The target is a ubiquitin Mut7-C domain-containing protein from Thermosediminibacteraceae.

Target sequence: MTKFIGHGMLEIYSKELHIAGEEKLSNVVRFLNIPENLQEHIVFIKGGKTLNDDDLIKDEDEVHFYIVPFGG

Starting binder: SELRERLLEAIDEAESEEELVESMKEVLREYAEENLNPFKRLMLEYIIDDLSEPEEALSAASVVFMVAGISGYEEDIERIRERFDEILERIRSQ

A model of the two together, with the target as the first chain:
């Protein structure tokens, strides 16, 4: 199972998903049911690396996500 | 960067998973307090205080680097990750 772990107010969107092979982050994030207005403020991180939409997620990955303040 | 070096020192000195997490947490907390404006510090508090497992430590560090605006932080995180994985493996193999 791939673990998506939300932090703070995002904790309620945490979910485990089965991924056969590899999938783009953008495809998988849709299954987390995060409100659209929050998504632009969220950073997804795997192994310390910030993920973008095209990065591949595999079964057994652990992805953390956070609301991050952008700008000054 | 200063943050990278402080994290590497904390990682190198850790002798248990609990010490590893708490040492990195303390470094992140101190850095944010010393270097970030009160708004950014408060916004990061939930991330730093929530850190309780080794698997979360690299993610929390990445967020702090990003909010601090440290240029080239991805390379810093990669160096930290390499040492973190080495030390965590050593701790777990005891």
């Amino acid at each position: 199972m791939t673990k998506f772990i939300g932090h703070g107010m995002l904790e309620i969107y945490s979910k485990e998903l089965h991924i056969a092979g590899e999938e783009k982050l953008s495809n998988v994030v849709r299954f987390l049911n995060i409100p659209e207005n929050l998504q632009e403020h969220i950073v997804f991180i795997k192994g310390g690396k910030t993920l973008n939409d095209d990065d591949l997620i595999k079964d057994e990955d652990e992805v953390h996500f956070y609301i991050v303040p952008f700008g000054g | 960067s200063e943050l990278r070096e402080r994290l590497l020192e904390a990682i190198d000195e850790a002798e248990s998973e609990e010490e590893l997490v708490e040492s990195m947490k303390e470094v992140l907390r101190e850095y944010a307090e010393e270097n970030l404006n009160p708004f950014k510090r408060l916004m990061l508090e939930y991330i730093i205080d929530d850190l309780s497992e080794p698997e979360e430590a690299l993610s929390a560090a990445s967020v702090v680097f990003m909010v601090a605006g440290i240029s080239g932080y991805e390379e810093d995180i990669e160096r930290i990750r390499e040492r973190f994985d080495e030390i965590l493996e050593r701790i777990r193999s005891q």

All structures and outcomes here are computed predictions that have not been tested experimentally.

The first mutant combined M43Y in binder helix 3 with S62V in helix 4, and it ranked higher than the starting design. Y43 kept the methionine's contact with target P69 and added a hydrogen bond to the backbone of target I67, while binder Y46 lost its own bond there. V62 gave up the serine's hydrogen bond to target G48 and instead rested against both G48 and I45. Aromatic rings pair well with proline, and valine suits a nonpolar strand surface, so either mutation could have helped. Both were carried forward.

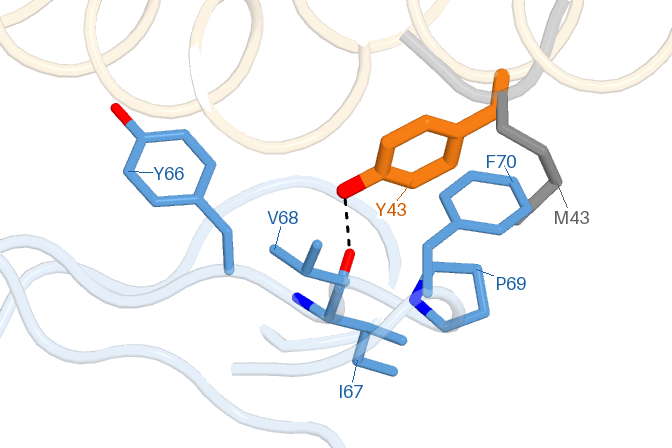
M43Y beside target I67, P69 and F70, with the old side chain in gray, the new one in orange and target residues in blue. The close-ups each come from a single predicted structure, whose polar contacts are dashed; the description keeps to bonds found in a majority of the models.

Y46F, E56P, L58E and V67T together greatly reduced predicted binding and were discarded. The mutant could not be placed reliably on the target, leaving only the old contacts to reason from. Binder Y46 had hydrogen-bonded to the backbone of target G8 and M9, while E56, L58 and V67 had touched target H7, G48 and F70, respectively. Losing the tyrosine hydroxyl, putting proline in helix 4 and making nonpolar contact residues polar were all plausible costs.

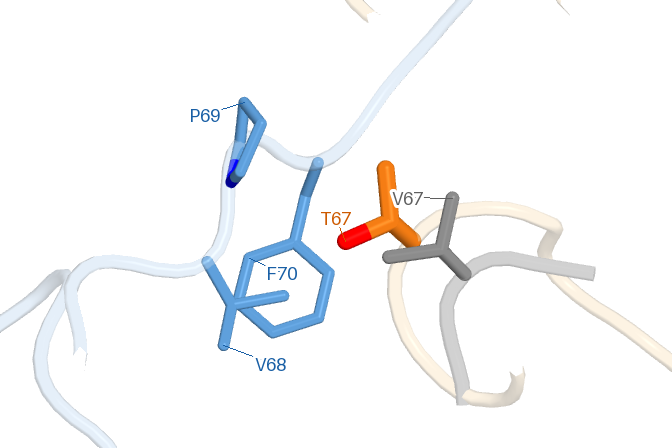
V67T near target V68, P69 and F70.

I77M, alone in helix 5, was predicted to strengthen binding and was kept. Isoleucine and methionine both lay against target G48, so the contacts did not explain the gain. Glycine leaves its backbone exposed, and the longer, more flexible methionine may have settled onto that loop more comfortably.

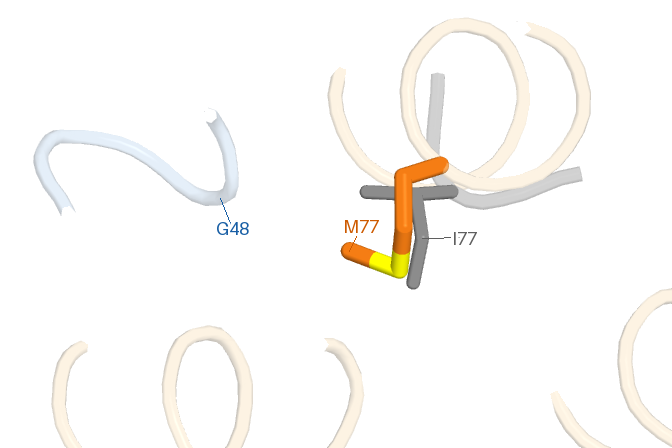
I77M next to target G48.

With S71K and R81A, predicted binding improved, and both joined the best design so far. Binder position 71, in a loop, made no lasting target contact as either residue. In helix 5, R81 had leaned on target G47, which alanine only grazed. Removing a long, charged side chain may have eased the approach to this loop, although an indirect effect of K71 could not be excluded.

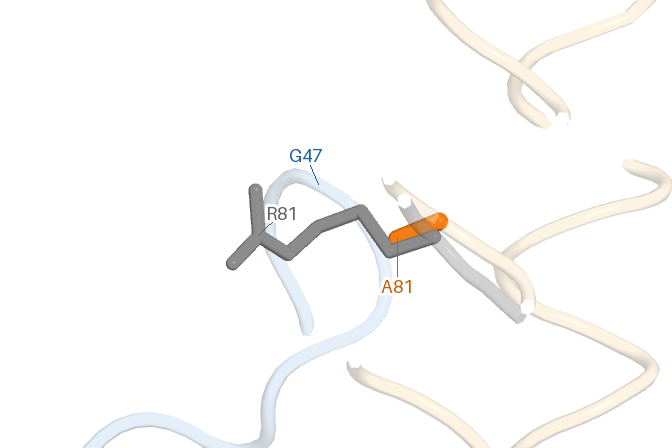
R81A next to target G47.

The next mutant carried L28M, F39V, E56Y and L58I, and it ranked higher, so all four were retained. Position 28 in helix 2 stayed out of the interface. Binder V39 still met target F70, Y56 met target H7 and H64 as the glutamate had, and I58 kept contact with target G47 but eased off G48. Elsewhere, hydrogen bonds appeared from binder D50 to target H7 and from binder S59 to target Y66, while binder E55 lost its hold on target G47 and E62. The benefit may have come from a small resettling of the interface, but no single mutation could be credited.

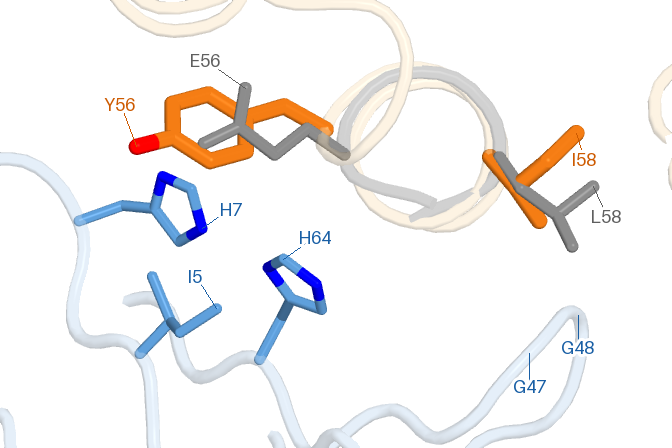
E56Y and L58I with target I5, H7, G47, G48 and H64.

Pairing K40L with I47F in helix 3 was predicted to be very harmful, and neither was kept. Binder K40 had rested on target F70, a contact leucine did not maintain, and binder V39 and Y43 came away from that ring too. F47 still touched target Y66, but the hydrogen bond from binder D50 to target H7 disappeared. Lysine's long carbon chain and charged tip both suit an aromatic face, so its removal may have released F70. Alternatively, the bulkier F47 may have shifted the helix.

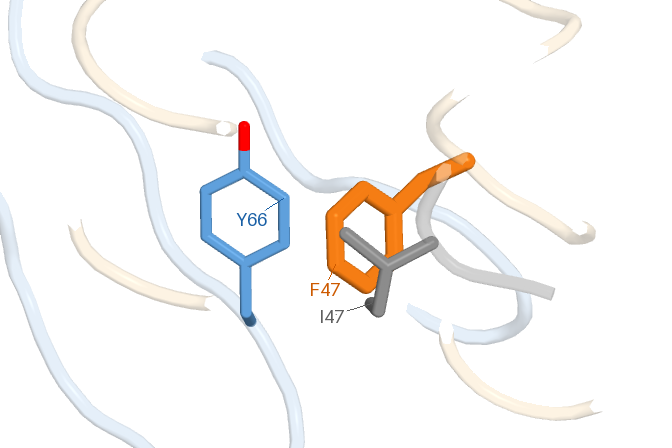
I47F beside target Y66.

Y46Q with L51A improved predicted binding and became the best design so far. Binder Y46 had touched target G8 and hydrogen-bonded to the M9 backbone, whereas glutamine found no regular partner. Loop position 51 had none before or after. Binder E55 regained target E62 and binder Y56 reached target I5, although other contacts were lost, including the hydrogen bond from binder S59 to target Y66. This exchange did not clearly explain the gain, but it showed that the contacts of Y46 were dispensable here.

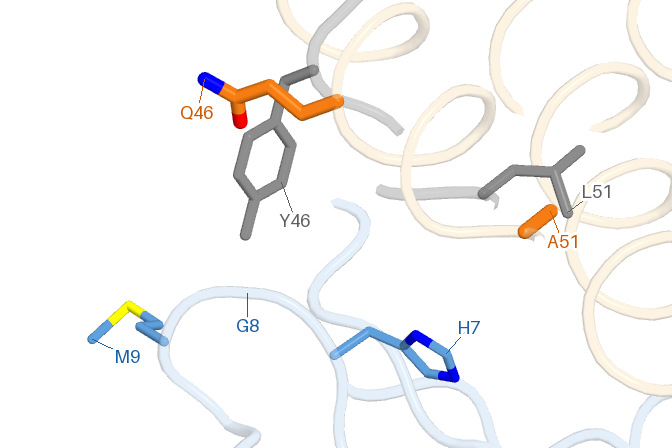
Y46Q and L51A with target H7, G8 and M9.

On its own, S59F in helix 4 ranked far lower and was dropped. The serine had sat against target H64 and Y66. Phenylalanine touched these and also target I45 and K46, yet binder E55 and Y56 lost target E62 and I5. The likely reading was that position 59 lay too close to the target's strands for a large ring, which pushed the neighboring part of the helix out of place. Reaching more target residues did not make a better fit.

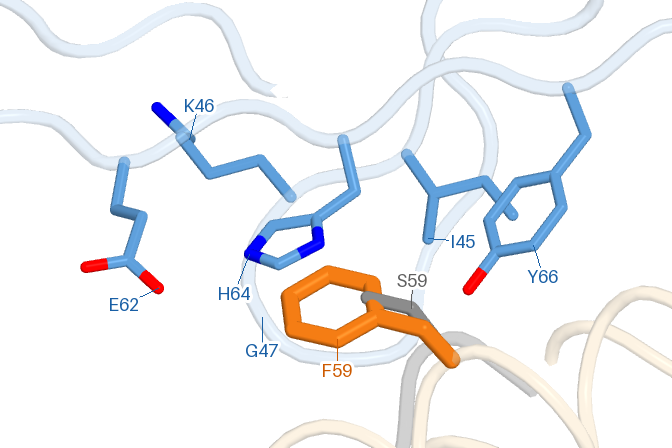
S59F among target I45, K46, H64 and Y66.

M28L and Y56E, both returns to the starting residues, left predicted binding essentially unchanged, and the best design so far kept M28 and Y56. Position 28 again had no steady partner on the target. Binder E56 lost target I5 but still met H7 and H64. This suggested that the tyrosine ring was optional, and that these two positions had not driven the earlier gain.

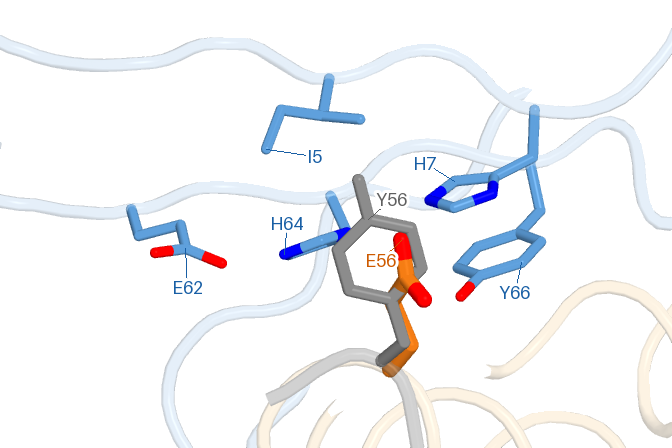
Y56E with target I5, H7 and H64.

A mutant with Y43A, S59I, Y73L and M77W was predicted to weaken binding sharply and was set aside. It gave no dependable bound arrangement. Alanine could not supply the hydrogen bond from binder Y43 to target I67, or the ring that had covered target P69 and F70. Isoleucine added bulk at position 59, as phenylalanine had, and tryptophan may have crowded target G48. Binder Y73 had only brushed target T50, making it a less obvious suspect.

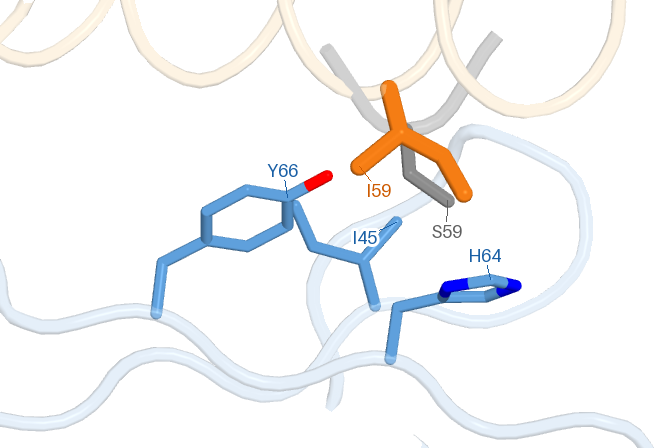
S59I facing target I45, H64 and Y66.

D50W, S59W, V63W and M66Y together ranked far below the best design so far and were rejected. The model was unsure where this mutant would sit. Binder D50 had hydrogen-bonded to target H7, while S59, V63 and M66 had lain along the strand surface formed by target H64, Y66 and V43. Large aromatics at all these sites probably left the helices no room to approach.

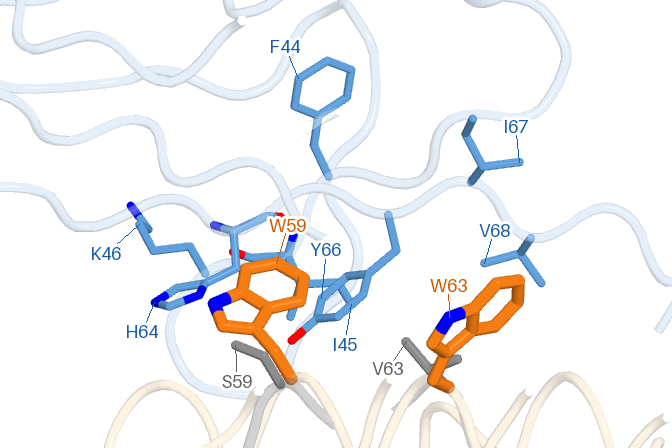
S59W and V63W laid onto the earlier design's pose, near target I45, H64, Y66 and V68.

Combining A60E, V62G, V63T and Y73W reduced predicted binding severely, and none was adopted. Again, no trustworthy complex emerged. Glycine removed the side chain that had met target I45 and G48, and it also tends to destabilize helices. T63 and E60 would have brought a hydroxyl and a charge toward the ring of target Y66, and W73 more bulk near target T50. Any of these could have contributed.

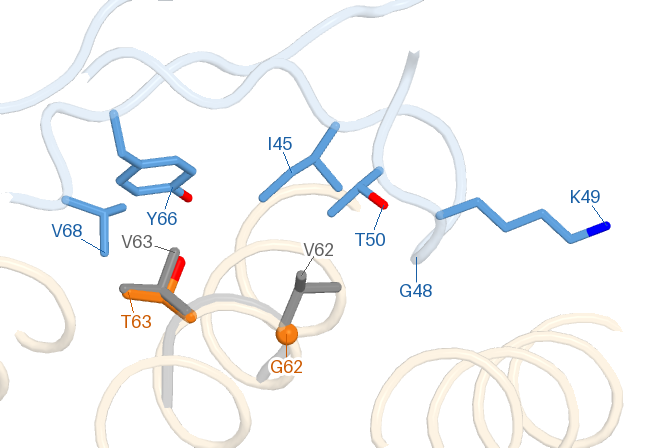
V62G and V63T laid onto the earlier design's pose, near target I45, G48 and Y66.

The single mutation I70V was predicted to be harmless, with no real gain, so I70 stayed. Neither residue at this binder loop position touched the target consistently, which fitted the lack of effect.

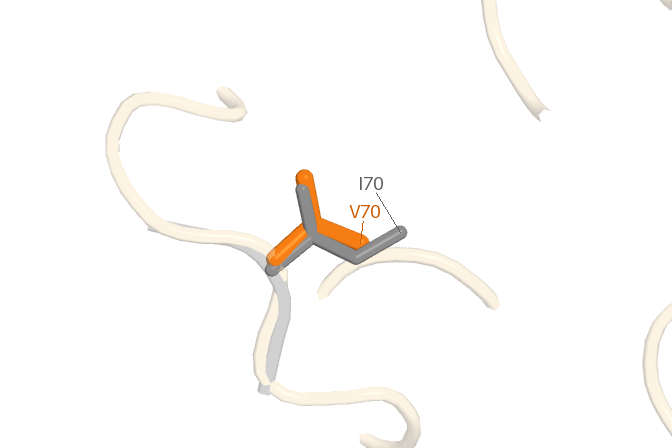
I70V, with no target residue close enough to be drawn.

I47V with Y73F ranked about level with the best design so far and was not carried forward. Binder V47 still reached target Y66, and F73 in helix 5 rested on target T50, which the tyrosine had only skimmed. A slightly smaller branched residue therefore seemed adequate at 47, and the hydroxyl at 73 seemed unnecessary.

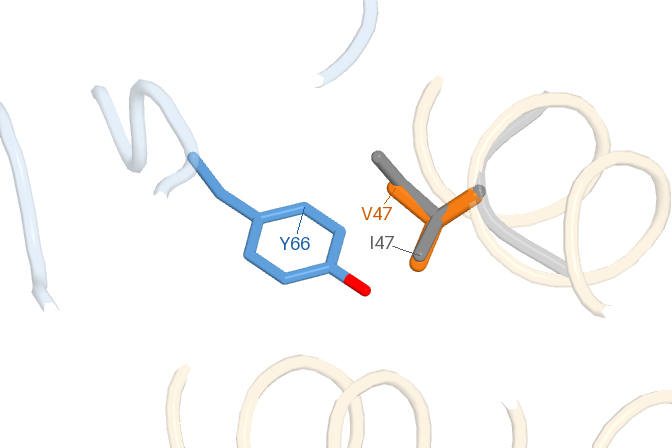
I47V beside target Y66.

For V62A with A81E, predicted binding was reduced, and both were left out. Binder A62 held on to target I45 but no longer reached G48, while E81 pressed on target G47, which alanine had hardly touched. The cost could have been looser packing at 62, or the return of a longer, charged side chain at 81. The latter would agree with the earlier gain when R81 was replaced, though neither mutant isolated that position.

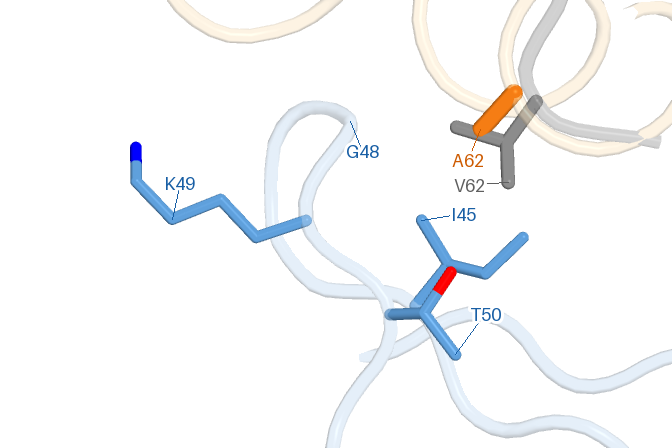
V62A with target I45, G48, K49 and T50.

K40R, Y56F, I58T and V63A gave a mutant that ranked much lower and was not kept. Arginine lost the contact that binder K40 had made with target F70, despite carrying the same charge. F56 preserved the contacts with target I5, H7 and H64, T58 remained marginal near target G48, and the smaller A63 still touched target Y66. A new hydrogen bond from the backbone of binder A60 to target Y66 did not compensate. The loss at F70 echoed the K40L mutant, but thinner packing at 63 could also have mattered.

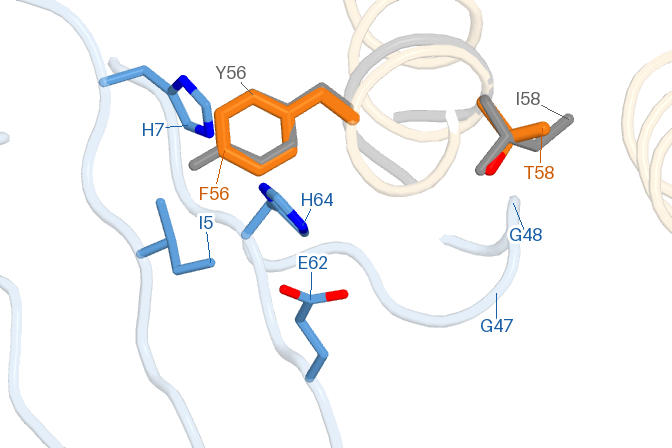
Y56F and I58T with target I5, H7, G47, G48 and H64.

The best design overall was the one reached with Y46Q and L51A, which also carried L28M, F39V, M43Y, E56Y, L58I, S62V, S71K, I77M and R81A. It ranked far above the start, and its interface was predicted with confidence.

Final binder: SELRERLLEAIDEAESEEELVESMKEVMREYAEENLNPVKRLYLEQIIDDASEPEYAISAAVVVFMVAGIKGYEEDMERIAERFDEILERIRSQ

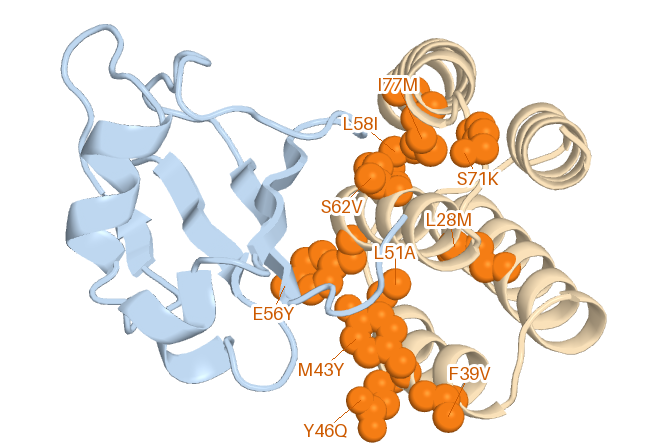
The whole final complex, with the target in pale blue, the binder in pale orange and side chains that differ from the start as orange spheres.

For this target, the predictions favored a binder that laid compact side chains against the strands and held the loop at P69 and F70. In binder helix 3, that meant a tyrosine at 43 to cover those loop residues and hydrogen-bond to the backbone of target I67. Binder V39 and K40, joined by V67 from helix 4, gathered around target F70. Isoleucine or valine at 47 suited target Y66, and D50 offered target H7 a hydrogen bond.

Along helix 4, the favored residues were a small serine at 59 against target H64 and Y66, valines at 62 and 63 against target I45, G48 and Y66, and methionine at 66 against target V43. Binder E55 met target E62, and position 56 accepted tyrosine or glutamate beside the target's histidines. In helix 5, methionine at 77 was preferred over isoleucine against target G48, and the best design had a small alanine at 81.

The clearest thing to avoid was bulk at binder position 59. Less certainly, since these mutations came in groups, the predictions also disfavored replacing K40, stripping the ring from Y43, shrinking V62 or V63, and crowding the strand-facing surface with large aromatics.